User: The target is 5-carboxymethyl-2-hydroxymuconate isomerase.

Target sequence: MPHLHLEYTANLTNLAVEKTLLRLNNVLMASGQFGSEFDIKSRAVKVETFLVGTSLSPRGFMAVRLSLLSGRSPQVKKQLSESLLAALQDLGDWPADIQVQLSVQVIDMDRESYSKVAIG

Starting minibinder: MSEEELRKEYEKLKREFKEFVEKHGLEDEVPESAFDILDKLPTYEERIKALFRIFESYLKEYQ

Modelled complex:
């Protein structure tokens, strides 16, 4: 049951946020790791107050966390993170005057304590 | 279907969906790397299934 969290710094004003979330969900579907697209829940948070390092240079970041039920191998989790990172790199709308750092982390969720239900 | 028939079907569908992406300007939503990921799935059946799971809603929308 994947949950995807995207945090992006407010100075990335060109980001088409909803399209970016769909892009990442489609990469997850292409991985073959998830049986139903309906199960992928993605959200984005704009980070208004942020600092990258100690430099006065304009900097920003996009950080993705993918939380998924435990049990996948380290190799599969690494492949997922690399695939999501590549999808971010290929967005191609980077501000010319901002150094942007991209990261993806995969986090296991405890299977035995995870509960869900669909309404409707 | 035989393995060879599935391979031919996958390669045909992949070409058609790449053309669909280009025709409808969906490169932002379905990146080229998604197709590279599909090529790494263990079986052609899984590759074909994943293709349709990605494109099912788009095909409905653009019909």
């Amino acid at each position: 049951m994947p949950h995807l969290h995207l945090e992006y710094t407010a100075n990335l004003t060109n980001l088409a946020v909803e399209k970016t979330l769909l892009r990442l969900n489609n990469v997850l579907m292409a991985s073959g790791q998830f049986g139903s697209e309906f199960d992928i829940k993605s959200r984005a948070v704009k980070v208004e107050t942020f600092l990258v390092g100690t430099s006065l240079s304009p900097r920003g970041f996009m950080a993705v966390r993918l939380s998924l039920l435990s049990g996948r191998s380290p190799q599969v989790k690494k492949q997922l993170s690399e695939s999501l990172l590549a999808a971010l790199q290929d967005l191609g709308d980077w501000p010319a005057d901002i150094q942007v750092q991209l990261s993806v982390q995969v986090i296991d969720m405890d299977r035995e304590s995870y509960s869900k239900v669909a309404i409707g | 279907m035989s393995e060879e028939e599935l391979r031919k079907e996958y390669e045909k569908l992949k070409r058609e969906f790449k053309e669909f992406v280009e025709k409808h300007g969906l490169e932002d939503e379905v990146p080229e790397s998604a197709f590279d990921i599909l090529d790494k799935l263990p079986t052609y059946e899984e590759r074909i299934k994943a293709l349709f799971r990605i494109f099912e809603s788009y095909l409905k929308e653009y019909q």

Reply: All structures and binding outcomes here are computed rather than measured.

User: Does E29D help or hurt the binder?

Reply: It is predicted to hurt. Glu29, in a binder loop, lies against target Lys19 and Leu22 and makes a backbone hydrogen bond to Asn26. Aspartate keeps the charge but may be too short for that packing, and no reliable pose emerges.

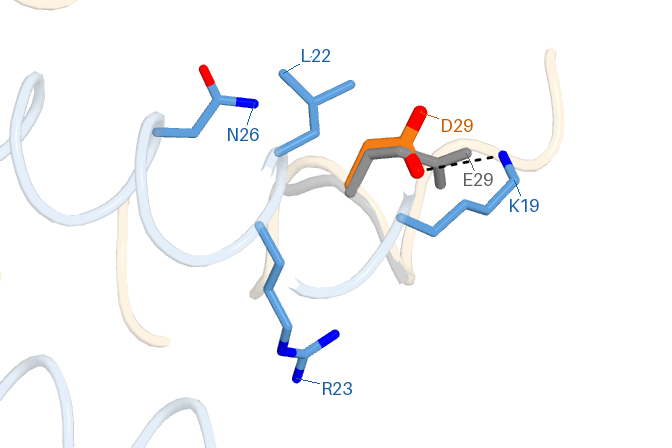
E29D near target Lys19, Leu22 and Asn26, with the old side chain gray, the new one orange and target residues blue. In every panel, a dashed line is a polar contact in that particular model; only those that persist from model to model count as bonds in the text.

User: Is the starting binder improved by E29H+F35Y?

Reply: It appears so in the predictions. His29 keeps the contacts with target Leu22 and Asn26 but leaves Lys19, which now forms a salt bridge with binder Asp28. Binder Pro31 also reaches target Ala87. Position 35, in helix 2, has no stable contact before or after. Neither substitution can be credited alone, and both enter the running best.

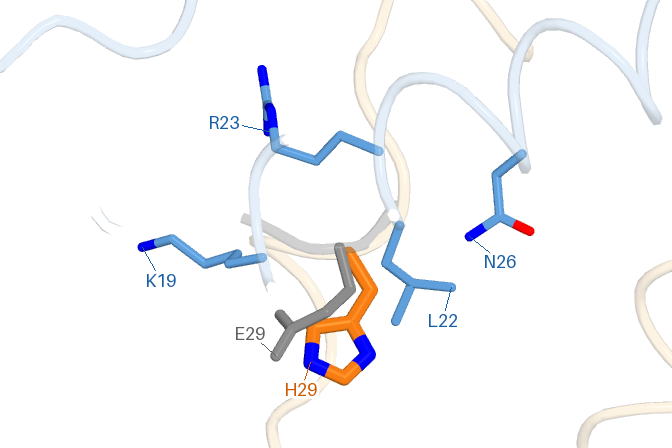
E29H beside target Lys19, Leu22 and Asn26.

User: Would D28E make binding worse or better?

Reply: Far worse, as modelled. Like Asp28, the longer loop residue pairs with target Lys19 and makes a backbone hydrogen bond to Arg23, so the contacts do not explain the drop.

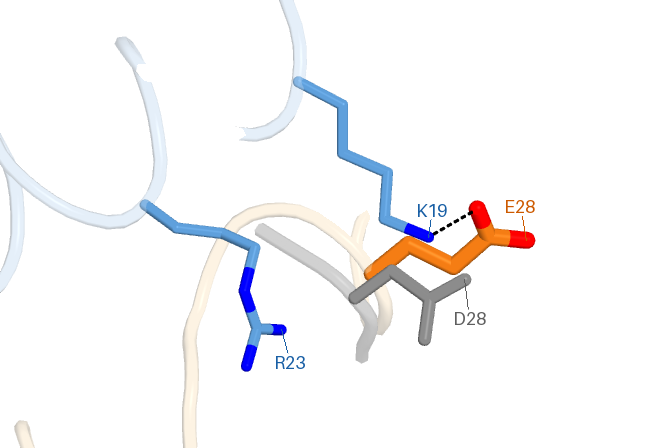
D28E with target Lys19 and Arg23.

User: What is the expected effect of P31E+R53S?

Reply: It is expected to diminish binding greatly. The binder's loop Pro31 rests on target Arg23, Val27 and Ala87, while Arg53 in helix 3 touches target Met29 and hydrogen-bonds to the Gly35 backbone. The new design has no dependable pose, perhaps from losing proline's rigidity, arginine's reach or both.

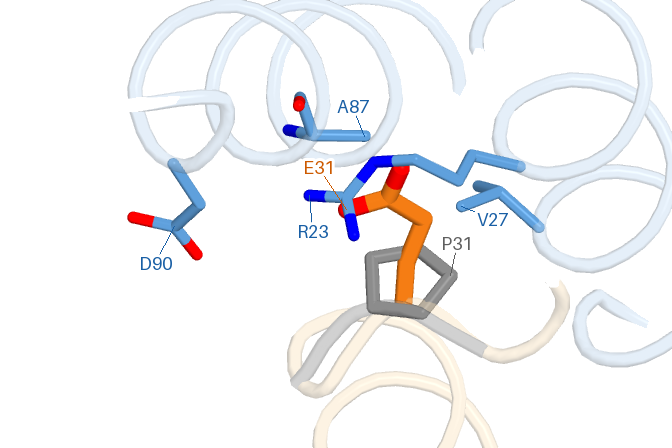
P31E laid onto the earlier pose, near target Arg23, Val27 and Ala87.

User: Does S33D help or hurt?

Reply: It hurts predicted binding badly. Ser33, in binder helix 2, fits against target Ser83 and Ala86 and hydrogen-bonds to the Ser83 backbone. Aspartate adds charge and cannot donate that bond, which may be why this design cannot be placed confidently.

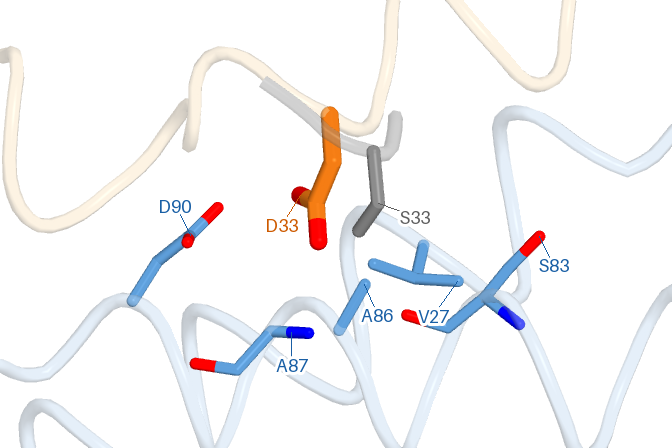
S33D overlaid on the earlier pose, by target Ser83, Ala86 and Asp90.

User: Is the binder improved by I37S+I54W+Y58L?

Reply: It appears not; predicted binding worsens, and the pose changes. In helix 2, Ile37 covers target Ala30, Ser31 and Ser83, whereas serine reaches only Ala30. In helix 3, position 54 moves from target Met29 and Ala30 to Phe34 and Gly35, and position 58 trades its hydrogen bond to target Asn26 for a graze of Ser36. The blame cannot be divided among them.

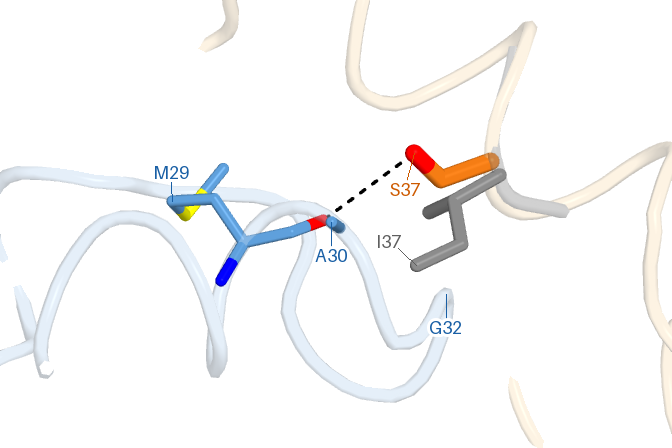
I37S near target Met29, Ala30 and Gly32, with the old binder laid onto the new pose.

User: Hypothetically, would D28R+I37N make binding worse or better?

Reply: Much worse, by prediction, with no trustworthy pose. Arg28 puts a positive charge where aspartate pairs with target Lys19, and Asn37 puts a polar amide where isoleucine meets target Ala30, Ser31 and Ser83. Either could be responsible.

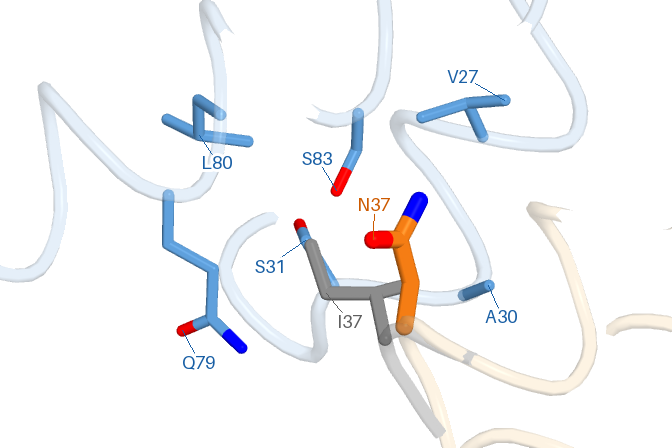
I37N on the earlier pose, among target Ala30, Ser31 and Ser83.

User: What should I expect from A34Y+L41M+A50M?

Reply: Sharply weaker predicted binding. Ala34 in binder helix 2 sits against target Val27, where a tyrosine ring may not fit. The binder's loop Leu41 and helix 3 Ala50 only skim the target around Ala30. With the substitutions, no convincing pose remains.

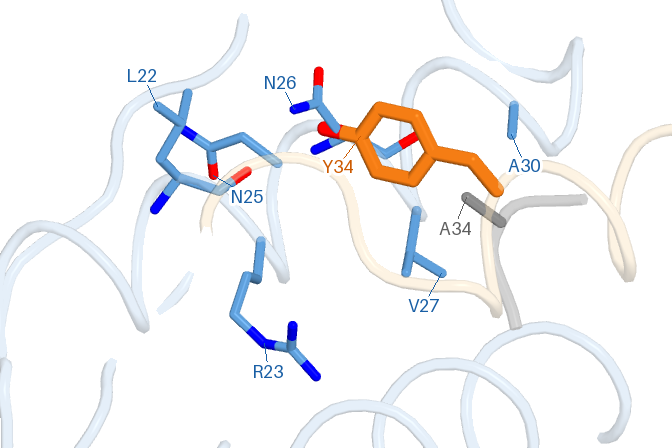
A34Y laid onto the earlier pose, near target Asn26, Val27 and Ala30.

User: Does A34Y+L41M help or hurt?

Reply: It is predicted to hurt severely, again without a reliable pose, so the loss does not require A50M. Crowding at target Val27 is plausible, although Tyr34 is not separated from Met41.

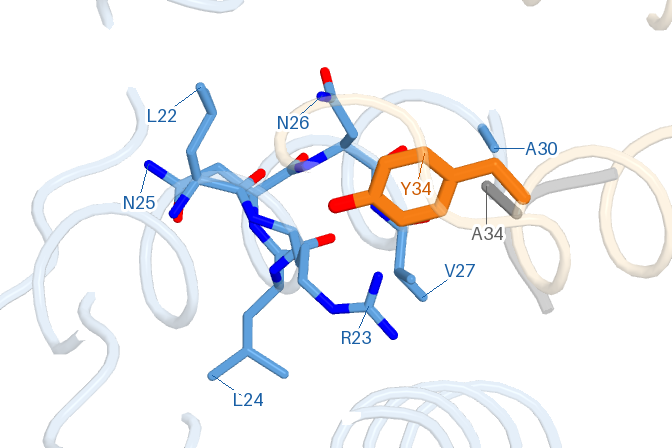
A34Y on the earlier pose, beside target Arg23, Asn26 and Val27.

User: Is the binder improved by I37T?

Reply: It appears so; predicted binding strengthens. Threonine is branched like isoleucine and keeps the packing against target Ala30, Ser31 and Ser83, while adding a hydrogen bond to Ser83. That combination probably suits this partly polar patch. Binder Ser33 shifts its hydrogen bonding from target Ser83 to Asp90, while binder Pro31 and Arg53 lose some packing. Thr37 joins the running best.

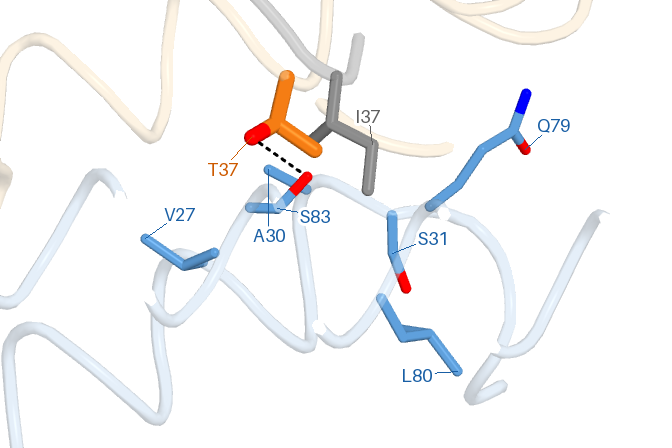
I37T among target Ala30, Ser31 and Ser83.

User: Would D28W make binding worse or better?

Reply: Worse, as computed. Tryptophan spreads over target Ala16, Lys19, Thr20 and Leu91 but gives up the Lys19 salt bridge and the backbone hydrogen bond to Arg23. The broader packing apparently does not compensate.

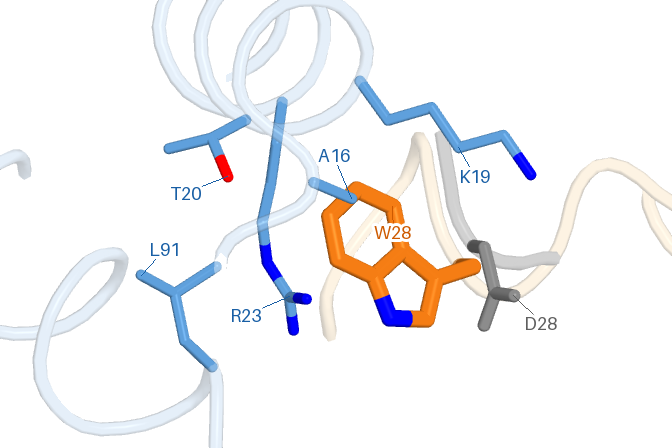
D28W with target Ala16, Lys19, Thr20 and Leu91.

User: In short, what is the expected effect of H29L+L41M?

Reply: Binding is expected to fall steeply. Leu29 retains histidine's contacts with target Lys19, Leu22 and Asn26, and binder position 41 shifts from target Ser31 to Gly32. Binder Ser33 loses its hydrogen bonding to target Asp90, which may contribute, but neither substitution is isolated.

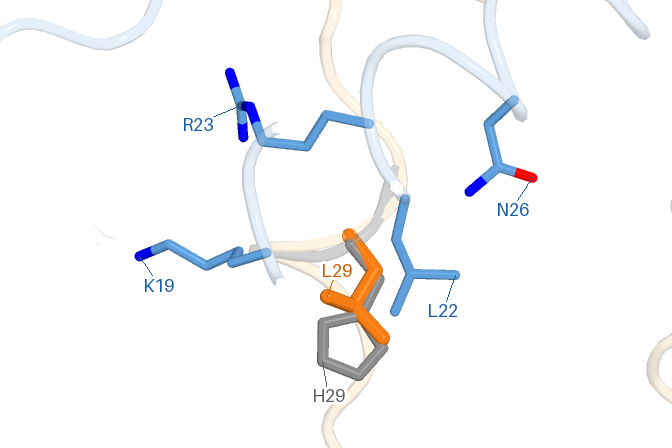
H29L beside target Lys19, Leu22 and Asn26.

User: Does E22K+L26V+D36R help or hurt?

Reply: It helps, according to the predictions. In binder helix 2, Asp36 has no lasting contact, whereas Arg36 forms a salt bridge with target Asp90. Binder Ser33 loses a hydrogen bond to that aspartate, and binder Pro31 gains contact with target Val27. Binder positions 22, in helix 1, and 26, in the loop, hold no stable contact either way. The charge pairing is a likely but unproven cause, and all three substitutions carry forward.

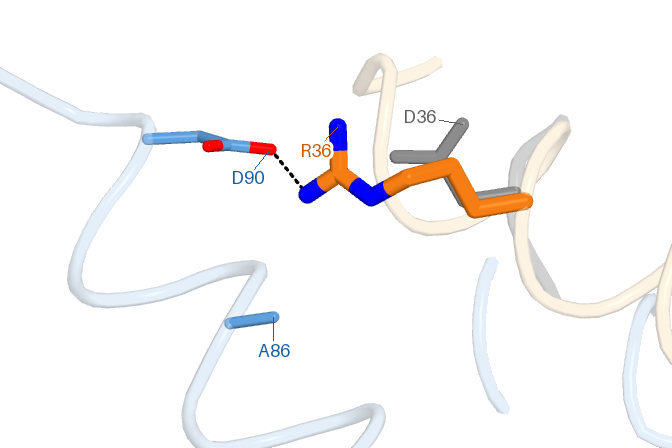
D36R with target Ala86 and Asp90.

User: Is the binder improved by L38R?

Reply: It appears not; modelled binding worsens greatly. Leu38 in binder helix 2 lies on target Ala30. A long, charged side chain probably suits that nonpolar spot poorly, and the pose becomes uncertain.

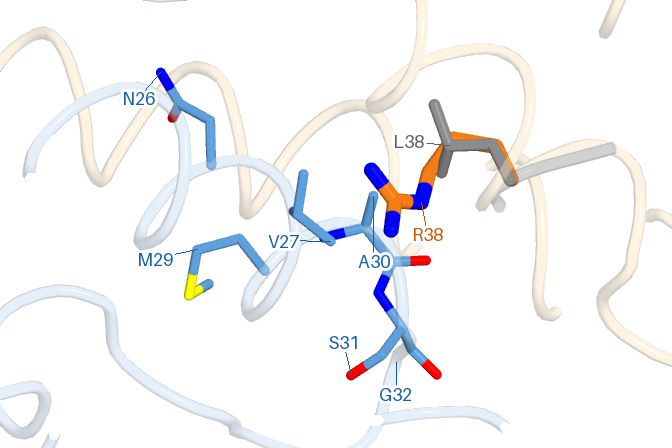
L38R overlaid on the earlier pose, near target Met29, Ala30 and Ser31.

User: Would H29E make binding worse or better?

Reply: Better, by prediction. The restored glutamate keeps histidine's packing against target Leu22 and backbone hydrogen bond to Asn26. Binder Pro31 regains target Ala87, and binder Ser33 again bonds to the target's Ser83 backbone. Negative charge may suit nearby target Lys19 and Arg23, and the earlier gain from E29H+F35Y need not come from histidine. This design becomes the running best.

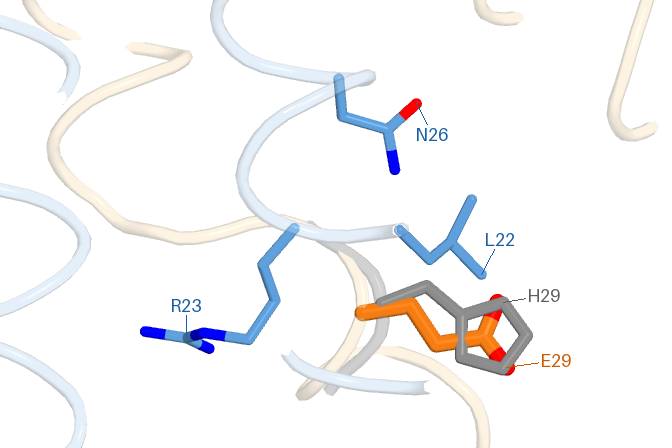
H29E near target Leu22, Arg23 and Asn26.

User: What is the expected effect of E32S?

Reply: It is expected to have essentially no effect. Either residue at this helix 2 position only brushes target Asp90. Binder Ser33 switches its hydrogen bond from the backbone of target Ser83 to that of Ala87, and binder Pro31 loses target Val27. The running best keeps Glu32.

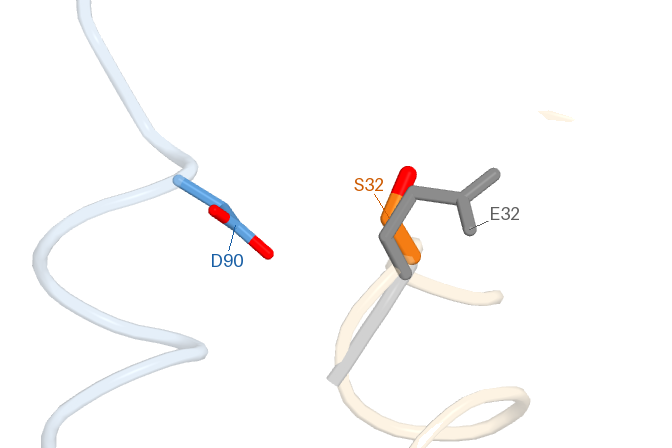
E32S beside target Asp90.

User: Which design is best overall, and what does this target want from a binder?

Reply: The best carries E22K+L26V+F35Y+D36R+I37T and is predicted to bind far better than the start, with a confidently modelled interface.

Its sequence: MSEEELRKEYEKLKREFKEFVKKHGVEDEVPESAYRTLDKLPTYEERIKALFRIFESYLKEYQ

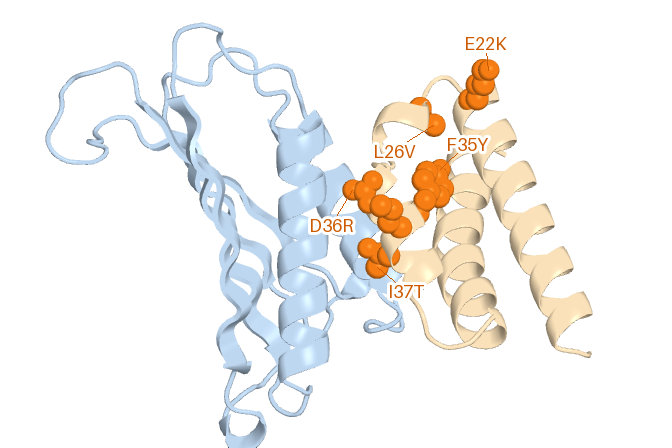
The final complex, with the target pale blue, the binder pale orange and side chains that differ from the start as orange spheres.

In the binder's loop, the predictions favor Asp28 paired with target Lys19, Glu29 against target Leu22 and Asn26, and Pro31 on target Arg23, Val27 and Ala87. Length seems to matter as well as charge, since swapping either acid for the other lowers predicted binding.

In helix 2, they favor small residues at Ser33 and Ala34, facing target Ser83 and Val27, and a positive Arg36 opposite target Asp90. Thr37 offers both packing and a hydroxyl for target Ser83, while nonpolar Leu38 covers target Ala30. Helix 3 keeps Arg53, Ile54 and Tyr58 against target Gly35, Met29 and Asn26 respectively, though these positions change only in combinations.

The predictions argue against an acid at binder position 33, arginine at 38, trading the salt bridge at 28 for aromatic bulk and, less certainly, a large ring at 34.